Fitting an antibody Fv to an acidic and aromatic patch on ClpS

This site on ClpS, the bacterial ATP-dependent Clp protease adapter protein, puts aspartates right beside aromatic rings, with histidines and valines nearby. A binder has to cover the greasy surfaces without leaving a carboxylate or backbone group buried and unpaired.

The target sequence is: MSEVASQKQSATRTRKKSKTGEPSLYKVILLNDDYTTFDFVVSVLTGIFGKSVPEAVTITADVHHKGSGICGVFTRDIAETKVDMVTQSSKKAGFPLRCTIEKA

The starting Fv is: VH: EVQLVQSGAEVKKPGSSVKVSCKASGYTFSSYNISWVRQAPGQGLEWMGVIFLKYGKTNYAQKFQGRVTITADESTSTAYMELSSLRSEDTAVYYCARVLSFGTGALDYWGQGTLVTVSS VL: NFMLTQPHSVSESPGKTVTISCTRSSGNILANPVQWYQQRPGSAPTTVIYENDKRRSGVPDRFSGSIDSSSNSASLTISGLKTEDEADYYCQSRESGKTDLVFGGGTKLTVL

Predicted structure:
Amino acid sequence: MSEVASQKQSATRTRKKSKTGEPSLYKVILLNDDYTTFDFVVSVLTGIFGKSVPEAVTITADVHHKGSGICGVFTRDIAETKVDMVTQSSKKAGFPLRCTIEKA
Amino acid sequence: EVQLVQSGAEVKKPGSSVKVSCKASGYTFSSYNISWVRQAPGQGLEWMGVIFLKYGKTNYAQKFQGRVTITADESTSTAYMELSSLRSEDTAVYYCARVLSFGTGALDYWGQGTLVTVSS
Amino acid sequence: NFMLTQPHSVSESPGKTVTISCTRSSGNILANPVQWYQQRPGSAPTTVIYENDKRRSGVPDRFSGSIDSSSNSASLTISGLKTEDEADYYCQSRESGKTDLVFGGGTKLTVL
Repeated sequence: MSEVASQKQSATRTRKKSKTGEPSLYKVILLNDDYTTFDFVVSVLTGIFGKSVPEAVTITADVHHKGSGICGVFTRDIAETKVDMVTQSSKKAGFPLRCTIEKA
Repeated sequence: EVQLVQSGAEVKKPGSSVKVSCKASGYTFSSYNISWVRQAPGQGLEWMGVIFLKYGKTNYAQKFQGRVTITADESTSTAYMELSSLRSEDTAVYYCARVLSFGTGALDYWGQGTLVTVSS
Repeated sequence: NFMLTQPHSVSESPGKTVTISCTRSSGNILANPVQWYQQRPGSAPTTVIYENDKRRSGVPDRFSGSIDSSSNSASLTISGLKTEDEADYYCQSRESGKTDLVFGGGTKLTVL
């Protein structure tokens, strides 16, 4: 604390960082393709992103009509995990569904 | 104008095969999928399968798996449906249809139909 | 596997309104958008409604589609009936988890 009162510092900065700064947030974005079915995209949004069915339907319609749709906003580690889950679920189902992240 | 023009009516014997053509015009052929649908006399519509032109893949209804082959020739903008081991219950009008919306399977343009009669 | 159940036939007088139902037996109808096709005798089907409620170009606005999620059903409504509307009508949706398309059994509309 005395060194801490002047404390900035150092290898314990994760503790300080968690107290003061907000991590950068990333959008997870589904991309349209000409093979993946509407209901599979809905199932990804409900199962991986926790969306309600009506909300998932709305996002899925955006993907089909606008070329992409936002699935959610997360810290980088969580966003990367969600992308991997989509990739694995899509691969298992035989669909080329892709998603990306971009800084919010 | 988008058109799907199918080959003419055919009379076939049981045990033979039929290959129906569907020539597309008025759009970029490889940009849309083609489904095949049949209709027995006095009956409803029955989906047979689809070709995904962009991905070079086909999916068939389980009922027709092993008997149906759907192909396409991009140089002539023509899709084909071949049904083998024909039986009398395969007597139907066979339609090709363009898939409007990839995700929903909505069909927007239909061929005029090809009557295939299977009789001895 | 699932079924789309339609009434076998409906009839109504010119100028009136008719509604044709299409009930999905399993899987959520919201996740599997519904199409409607009109087929006049001796003709190929034509698309009248796609993606639940969108009219195909050239289809009169007296044709409308709707979804009732609580009953897992779709409806085609035709107002201001004309004798030219006399046809067979098919709903169509996708099988959950597959690329397969499924048609309803069809409804014969008679305009008396």

Every structure and binding effect here is computed, and none is measured. Numbering runs sequentially along each chain. Antibody residues are marked heavy or light, and each mutant is built on and compared with the reference, the best design so far.

The first mutant combines heavy Lys57→Leu in CDR-H2, light Leu30→Phe in CDR-L1 and light Ser96→Lys in CDR-L3. The original residues respectively lie against target Tyr35, rest on Val53 and graze Asp39. Predicted binding is far weaker. No reliable complex emerges, so contacts cannot identify the culprit.

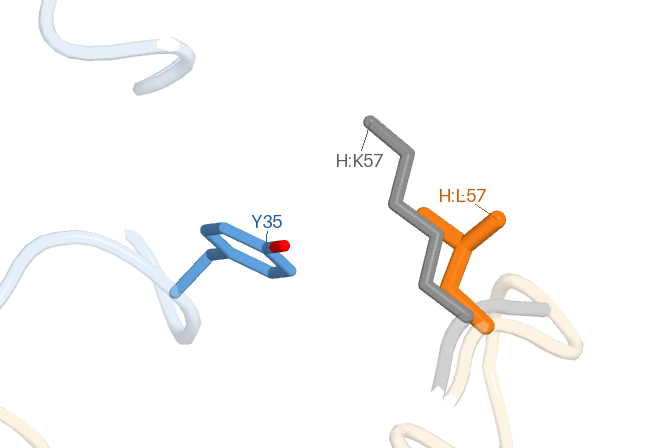
Heavy Lys57→Leu is overlaid beside target Tyr35, with the old side chain gray, the new orange and the target blue. Here and below, any dashes link polar atoms that lie close in one sampled model; only those that persist from model to model count as bonds in the text.

Next come light Ala31→Leu and Asn52→Tyr. The alanine sits against target Asp39 and Val42, while the CDR-L2 asparagine has no steady partner. This mutant is predicted to bind much worse. Its placement is uncertain, though leucine may be too large for a space that suits a methyl group.

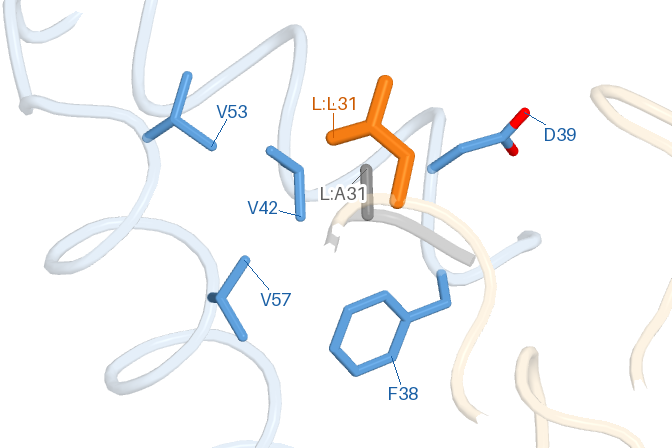
Light Ala31→Leu is shown near target Phe38, Asp39 and Val42.

Heavy Phe102→Asn replaces a CDR-H3 ring lying against target Asn32 and His64, and light Asn32→His replaces a residue that just reaches target Asp39. Predicted binding is stronger, making this the reference. The new asparagine only brushes target Phe38 and His64, the histidine settles against Asp39, and heavy Asn33 gains a hydrogen bond to the target Asp34 backbone. Fuller coverage of the aspartate or less bulk in CDR-H3 could be responsible.

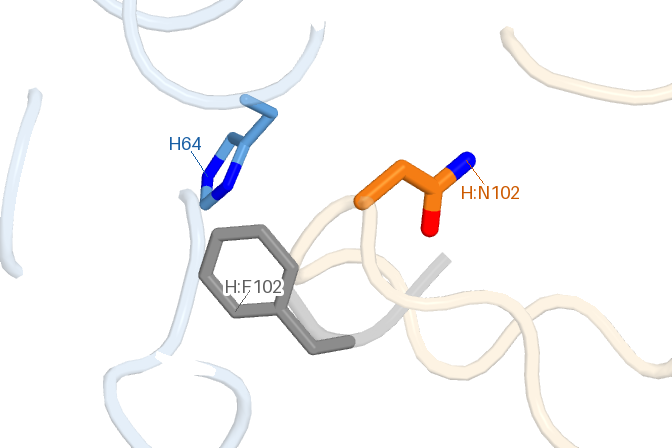
Heavy Phe102→Asn is overlaid beside target His64.

Heavy Lys54→Tyr and Tyr55→Lys swap two neighbors. The lysine currently grazes target Asp34, and the tyrosine covers Asp34, Tyr35 and Pro96. The swap is predicted to bind worse. The relocated tyrosine finds no steady contact and the lysine hardly reaches target Tyr35, suggesting that the ring is useful where it was.

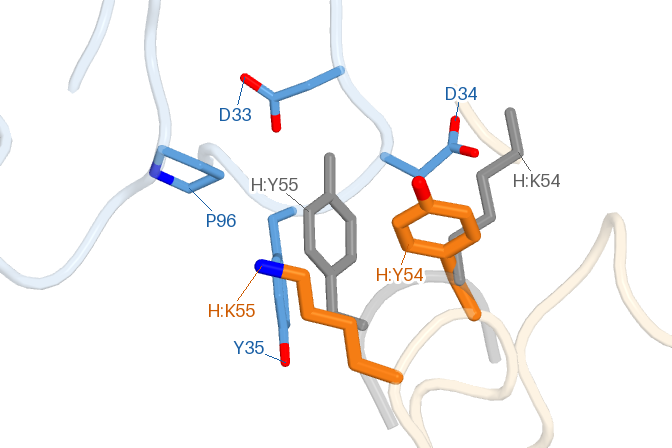
Heavy Lys54→Tyr and Tyr55→Lys appear with target Asp34, Tyr35 and Pro96.

Heavy Ser101→Gly is paired with light Arg94→Gln. The serine skims target Asn32, Asp34 and His64, and the arginine leans on Thr37. The pair is predicted to bind better, and both mutations are kept. Glycine lightly touches target Asn32, Asp33 and His64, and glutamine Thr37 and Phe38. Such faint contacts do not explain the gain.

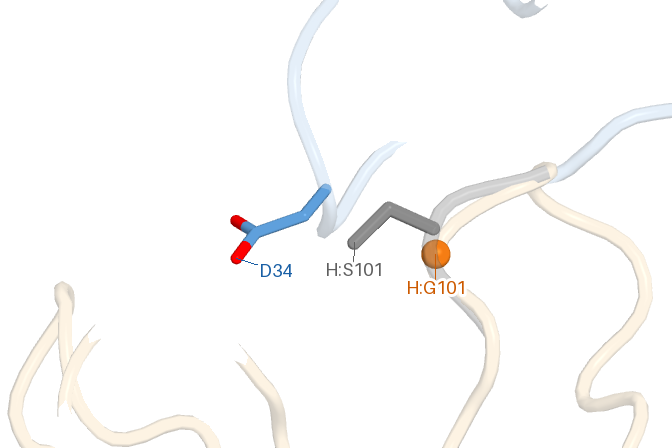
Heavy Ser101→Gly is shown near target Asp34.

Heavy Phe52→Ile and light Ser96→Thr alter a CDR-H2 ring resting on target Tyr35 and a serine at the edge of Asp39. Predicted binding comes out weaker. Both contacts persist and light Thr99 now meets target Tyr35, but heavy Asn102 loses its packing against target His64. A shift in seating may be the cost.

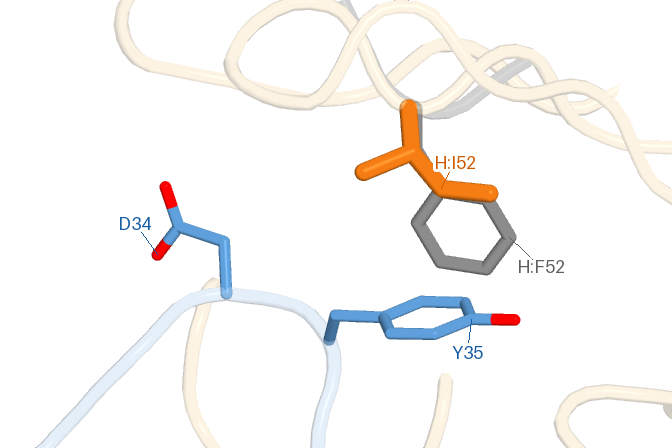
Heavy Phe52→Ile appears with target Asp34 and Tyr35.

Light Ser96→Thr, beside target Asp39, returns with heavy Asn102→Asp. In the reference, this asparagine lies against target His64 and makes a backbone hydrogen bond to it. The mutant is predicted to bind far worse. It has no dependable pose, perhaps because the added carboxylate is repelled by target Asp33 and Asp34.

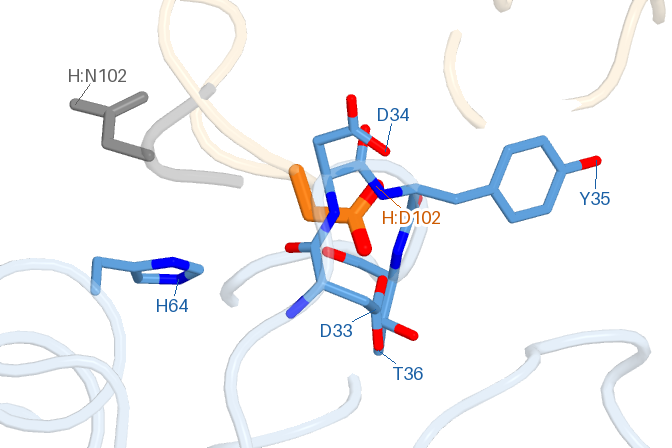
Heavy Asn102→Asp is overlaid near target Asp33, Asp34 and His64.

Light Pro33→Tyr and Ser96→Asn change a proline seated on target Phe38 and the serine skirting Asp39. Predicted binding is much weaker. The replacements keep those contacts, yet heavy Asn33 loses its hydrogen bond to target Asp34. Trading compact proline for tyrosine might tilt the Fv.

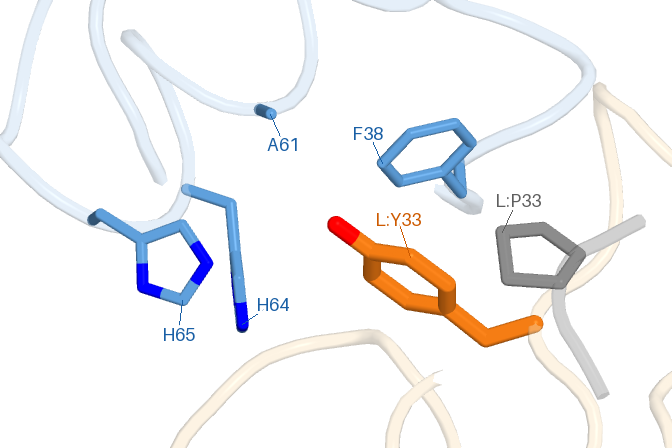
Light Pro33→Tyr is shown with target Phe38, His64 and His65.

Heavy Lys54→Arg, Lys57→Val and Thr104→Trp replace residues that respectively graze target Asp34, cover Tyr35 and meet Phe38. The result is far weaker predicted binding. Arginine forms a salt bridge with target Asp34 and tryptophan spans Phe38, Thr60 and His64, but valine scarcely reaches Tyr35. Heavy Gly103 also loses its backbone hydrogen bond to target Phe38, and the losses apparently outweigh the added surface.

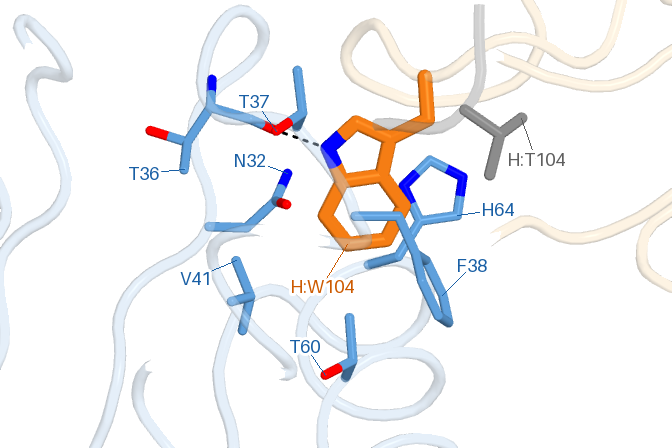
Heavy Thr104→Trp appears with target Phe38, Thr60 and His64.

Heavy Asn33→Leu removes the CDR-H1 amide bonded to the target Asp34 backbone, while light Gln94→Ser shortens a residue brushing target Thr37 and Phe38. Together they give much weaker predicted binding. No trustworthy pose results. A bulky hydrophobe facing polar backbone is one possible cause.

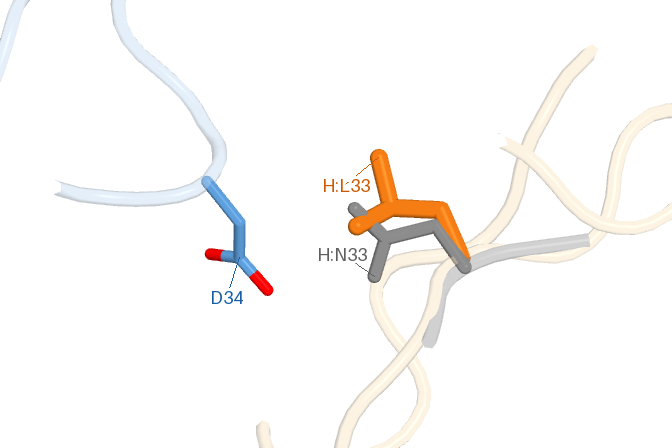
Heavy Asn33→Leu is overlaid beside target Asp34.

Heavy Tyr55→Met comes with light Glu51→Asn. The tyrosine covers target Asp34, Tyr35 and Pro96, and the glutamate just reaches Ala61. Predicted binding is essentially unchanged, so the reference stays. Methionine retains target Tyr35 and Pro96, and asparagine grazes Phe38. A flexible hydrophobe seems able to do much of the ring's work.

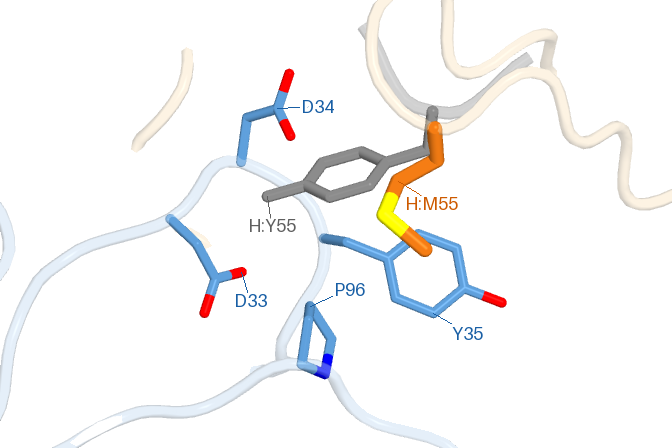
Heavy Tyr55→Met is shown with target Asp34, Tyr35 and Pro96.

Heavy Asn33→Ser, Phe52→Ile and Asn102→Val change the partners of target Asp34, Tyr35 and His64, respectively. This mutant is predicted to bind better and becomes the reference. Serine has no steady contact, while isoleucine and valine both press against target Tyr35. Heavy Lys54 gains a salt bridge to target Asp34, heavy Tyr55 a hydrogen bond to the target Asp33 backbone, and light Ala31 a backbone hydrogen bond with target Asp39, although heavy Thr104 leaves target Phe38. The Fv seems to reseat around the target tyrosine. Isoleucine also appeared in a losing mutant, so its value may depend on its company.

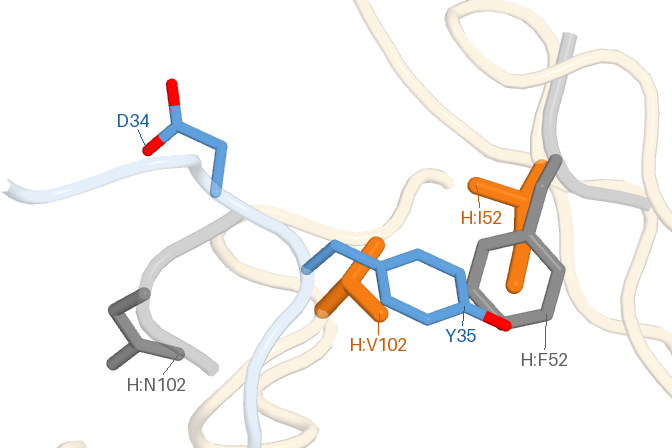
Heavy Asn102→Val and Phe52→Ile are overlaid near target Asp34 and Tyr35.

Heavy Val102→Met and light His32→Asp replace the valine on target Tyr35 and the histidine that now covers and hydrogen-bonds to Asp39. Predicted binding is far weaker. The pose is unresolved, but two facing carboxylates would plausibly repel, and methionine may be too long.

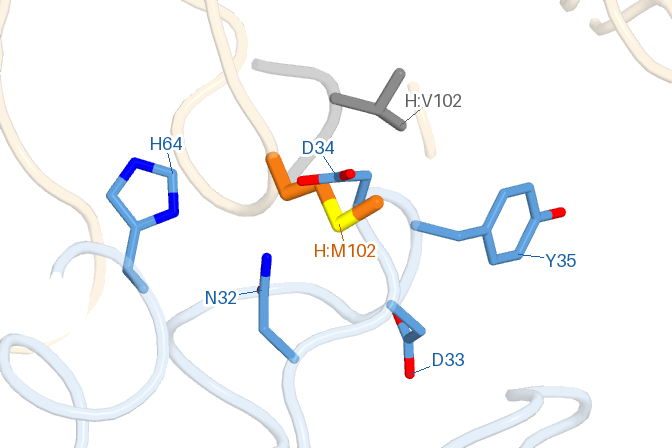
Heavy Val102→Met is overlaid near target Asp34, Tyr35 and His64.

Heavy Ile52→Phe, light His32→Asn and light Ser96→Arg alter one contact with target Tyr35 and two with Asp39, one close and one glancing. The mutant is predicted to bind much worse. All three contacts survive, and heavy Thr104 regains target Phe38. However, heavy Val102 moves from target Tyr35 to His64, heavy Tyr55 leaves target Pro96, and light Ala31 loses its packing against target Asp39. The damage appears to be indirect.

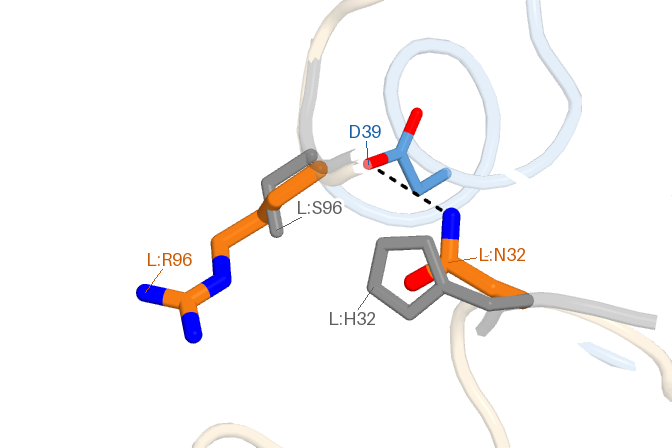
Light His32→Asn and Ser96→Arg appear beside target Asp39.

Heavy Tyr55→Asn and Gly103→Ile join light Thr99→Trp. The tyrosine engages target Asp33, Tyr35 and Pro96, the glycine bonds to the Phe38 backbone, and the threonine skims Tyr35 and Thr37. Predicted binding is much weaker. Isoleucine keeps the backbone bond and adds packing against target Phe38 and His64, while tryptophan covers Tyr35 and bonds to its backbone. Asparagine, though, retains only target Tyr35, which heavy Lys57 lets go. The looser CDR-H2 grip may outweigh the gains.

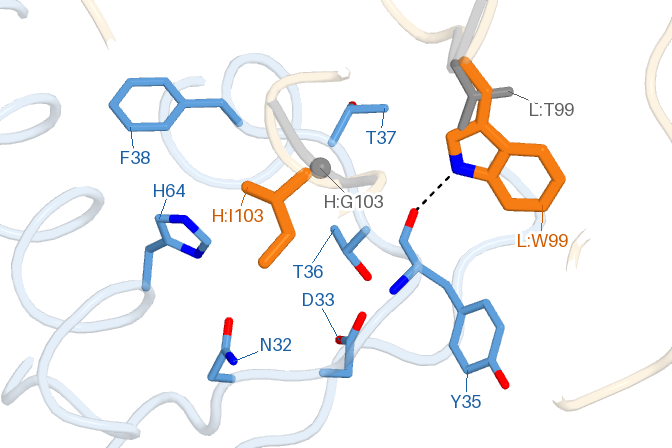
Heavy Gly103→Ile and light Thr99→Trp appear with target Tyr35, Phe38 and His64.

Heavy Val102→Phe and light His32→Asn restore starting residues at the contacts with target Tyr35 and Asp39. This pair is predicted to bind far worse. Phenylalanine lies on target His64 instead, and asparagine touches Asp39 without the hydrogen bond. Light Ala31 loses its hold on target Asp39 and Val42, again suggesting a change in seating.

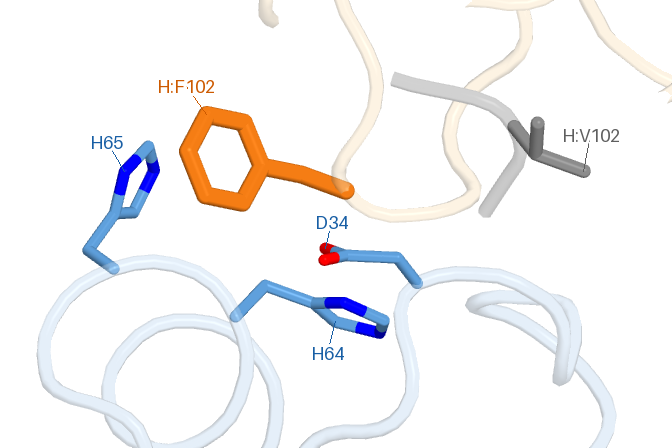
Heavy Val102→Phe is overlaid near target Asp34, His64 and His65.

The best design overall carries heavy Asn33→Ser, Phe52→Ile, Ser101→Gly and Phe102→Val, plus light Asn32→His and Arg94→Gln. It is predicted to bind far better than the start, with a confidently modelled interface.

Its sequence is: VH: EVQLVQSGAEVKKPGSSVKVSCKASGYTFSSYSISWVRQAPGQGLEWMGVIILKYGKTNYAQKFQGRVTITADESTSTAYMELSSLRSEDTAVYYCARVLGVGTGALDYWGQGTLVTVSS VL: NFMLTQPHSVSESPGKTVTISCTRSSGNILAHPVQWYQQRPGSAPTTVIYENDKRRSGVPDRFSGSIDSSSNSASLTISGLKTEDEADYYCQSQESGKTDLVFGGGTKLTVL

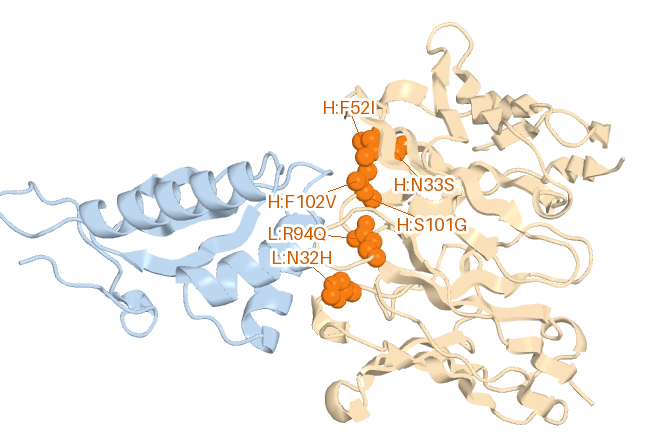
The final complex shows ClpS in pale blue and the Fv in pale orange, with side chains that differ from the start as orange spheres.

The predictions favor surrounding target Tyr35 with compact, branched hydrophobes at heavy 52 and 102, a long lysine at heavy 57, and tyrosine or possibly methionine at heavy 55, which also reaches target Pro96. They favor partners for the acids: heavy Lys54 for target Asp34, and light His32 plus the backbones of light Ala31 and Gly97 for target Asp39. Heavy Gly103 and light Pro33 hold target Phe38, light Leu30 covers target Val53, and light Glu51 bonds to target His64 and His65.

Because the mutations come in groups, single-position lessons remain inferences. Still, the predictions argue against carboxylates at heavy 102 or light 32, long side chains at heavy 102, and added bulk at light 31, light 33, heavy 103 or heavy 104. Extra contact area seems a poor trade whenever it disturbs the existing hydrogen bonds or the packing around target Tyr35.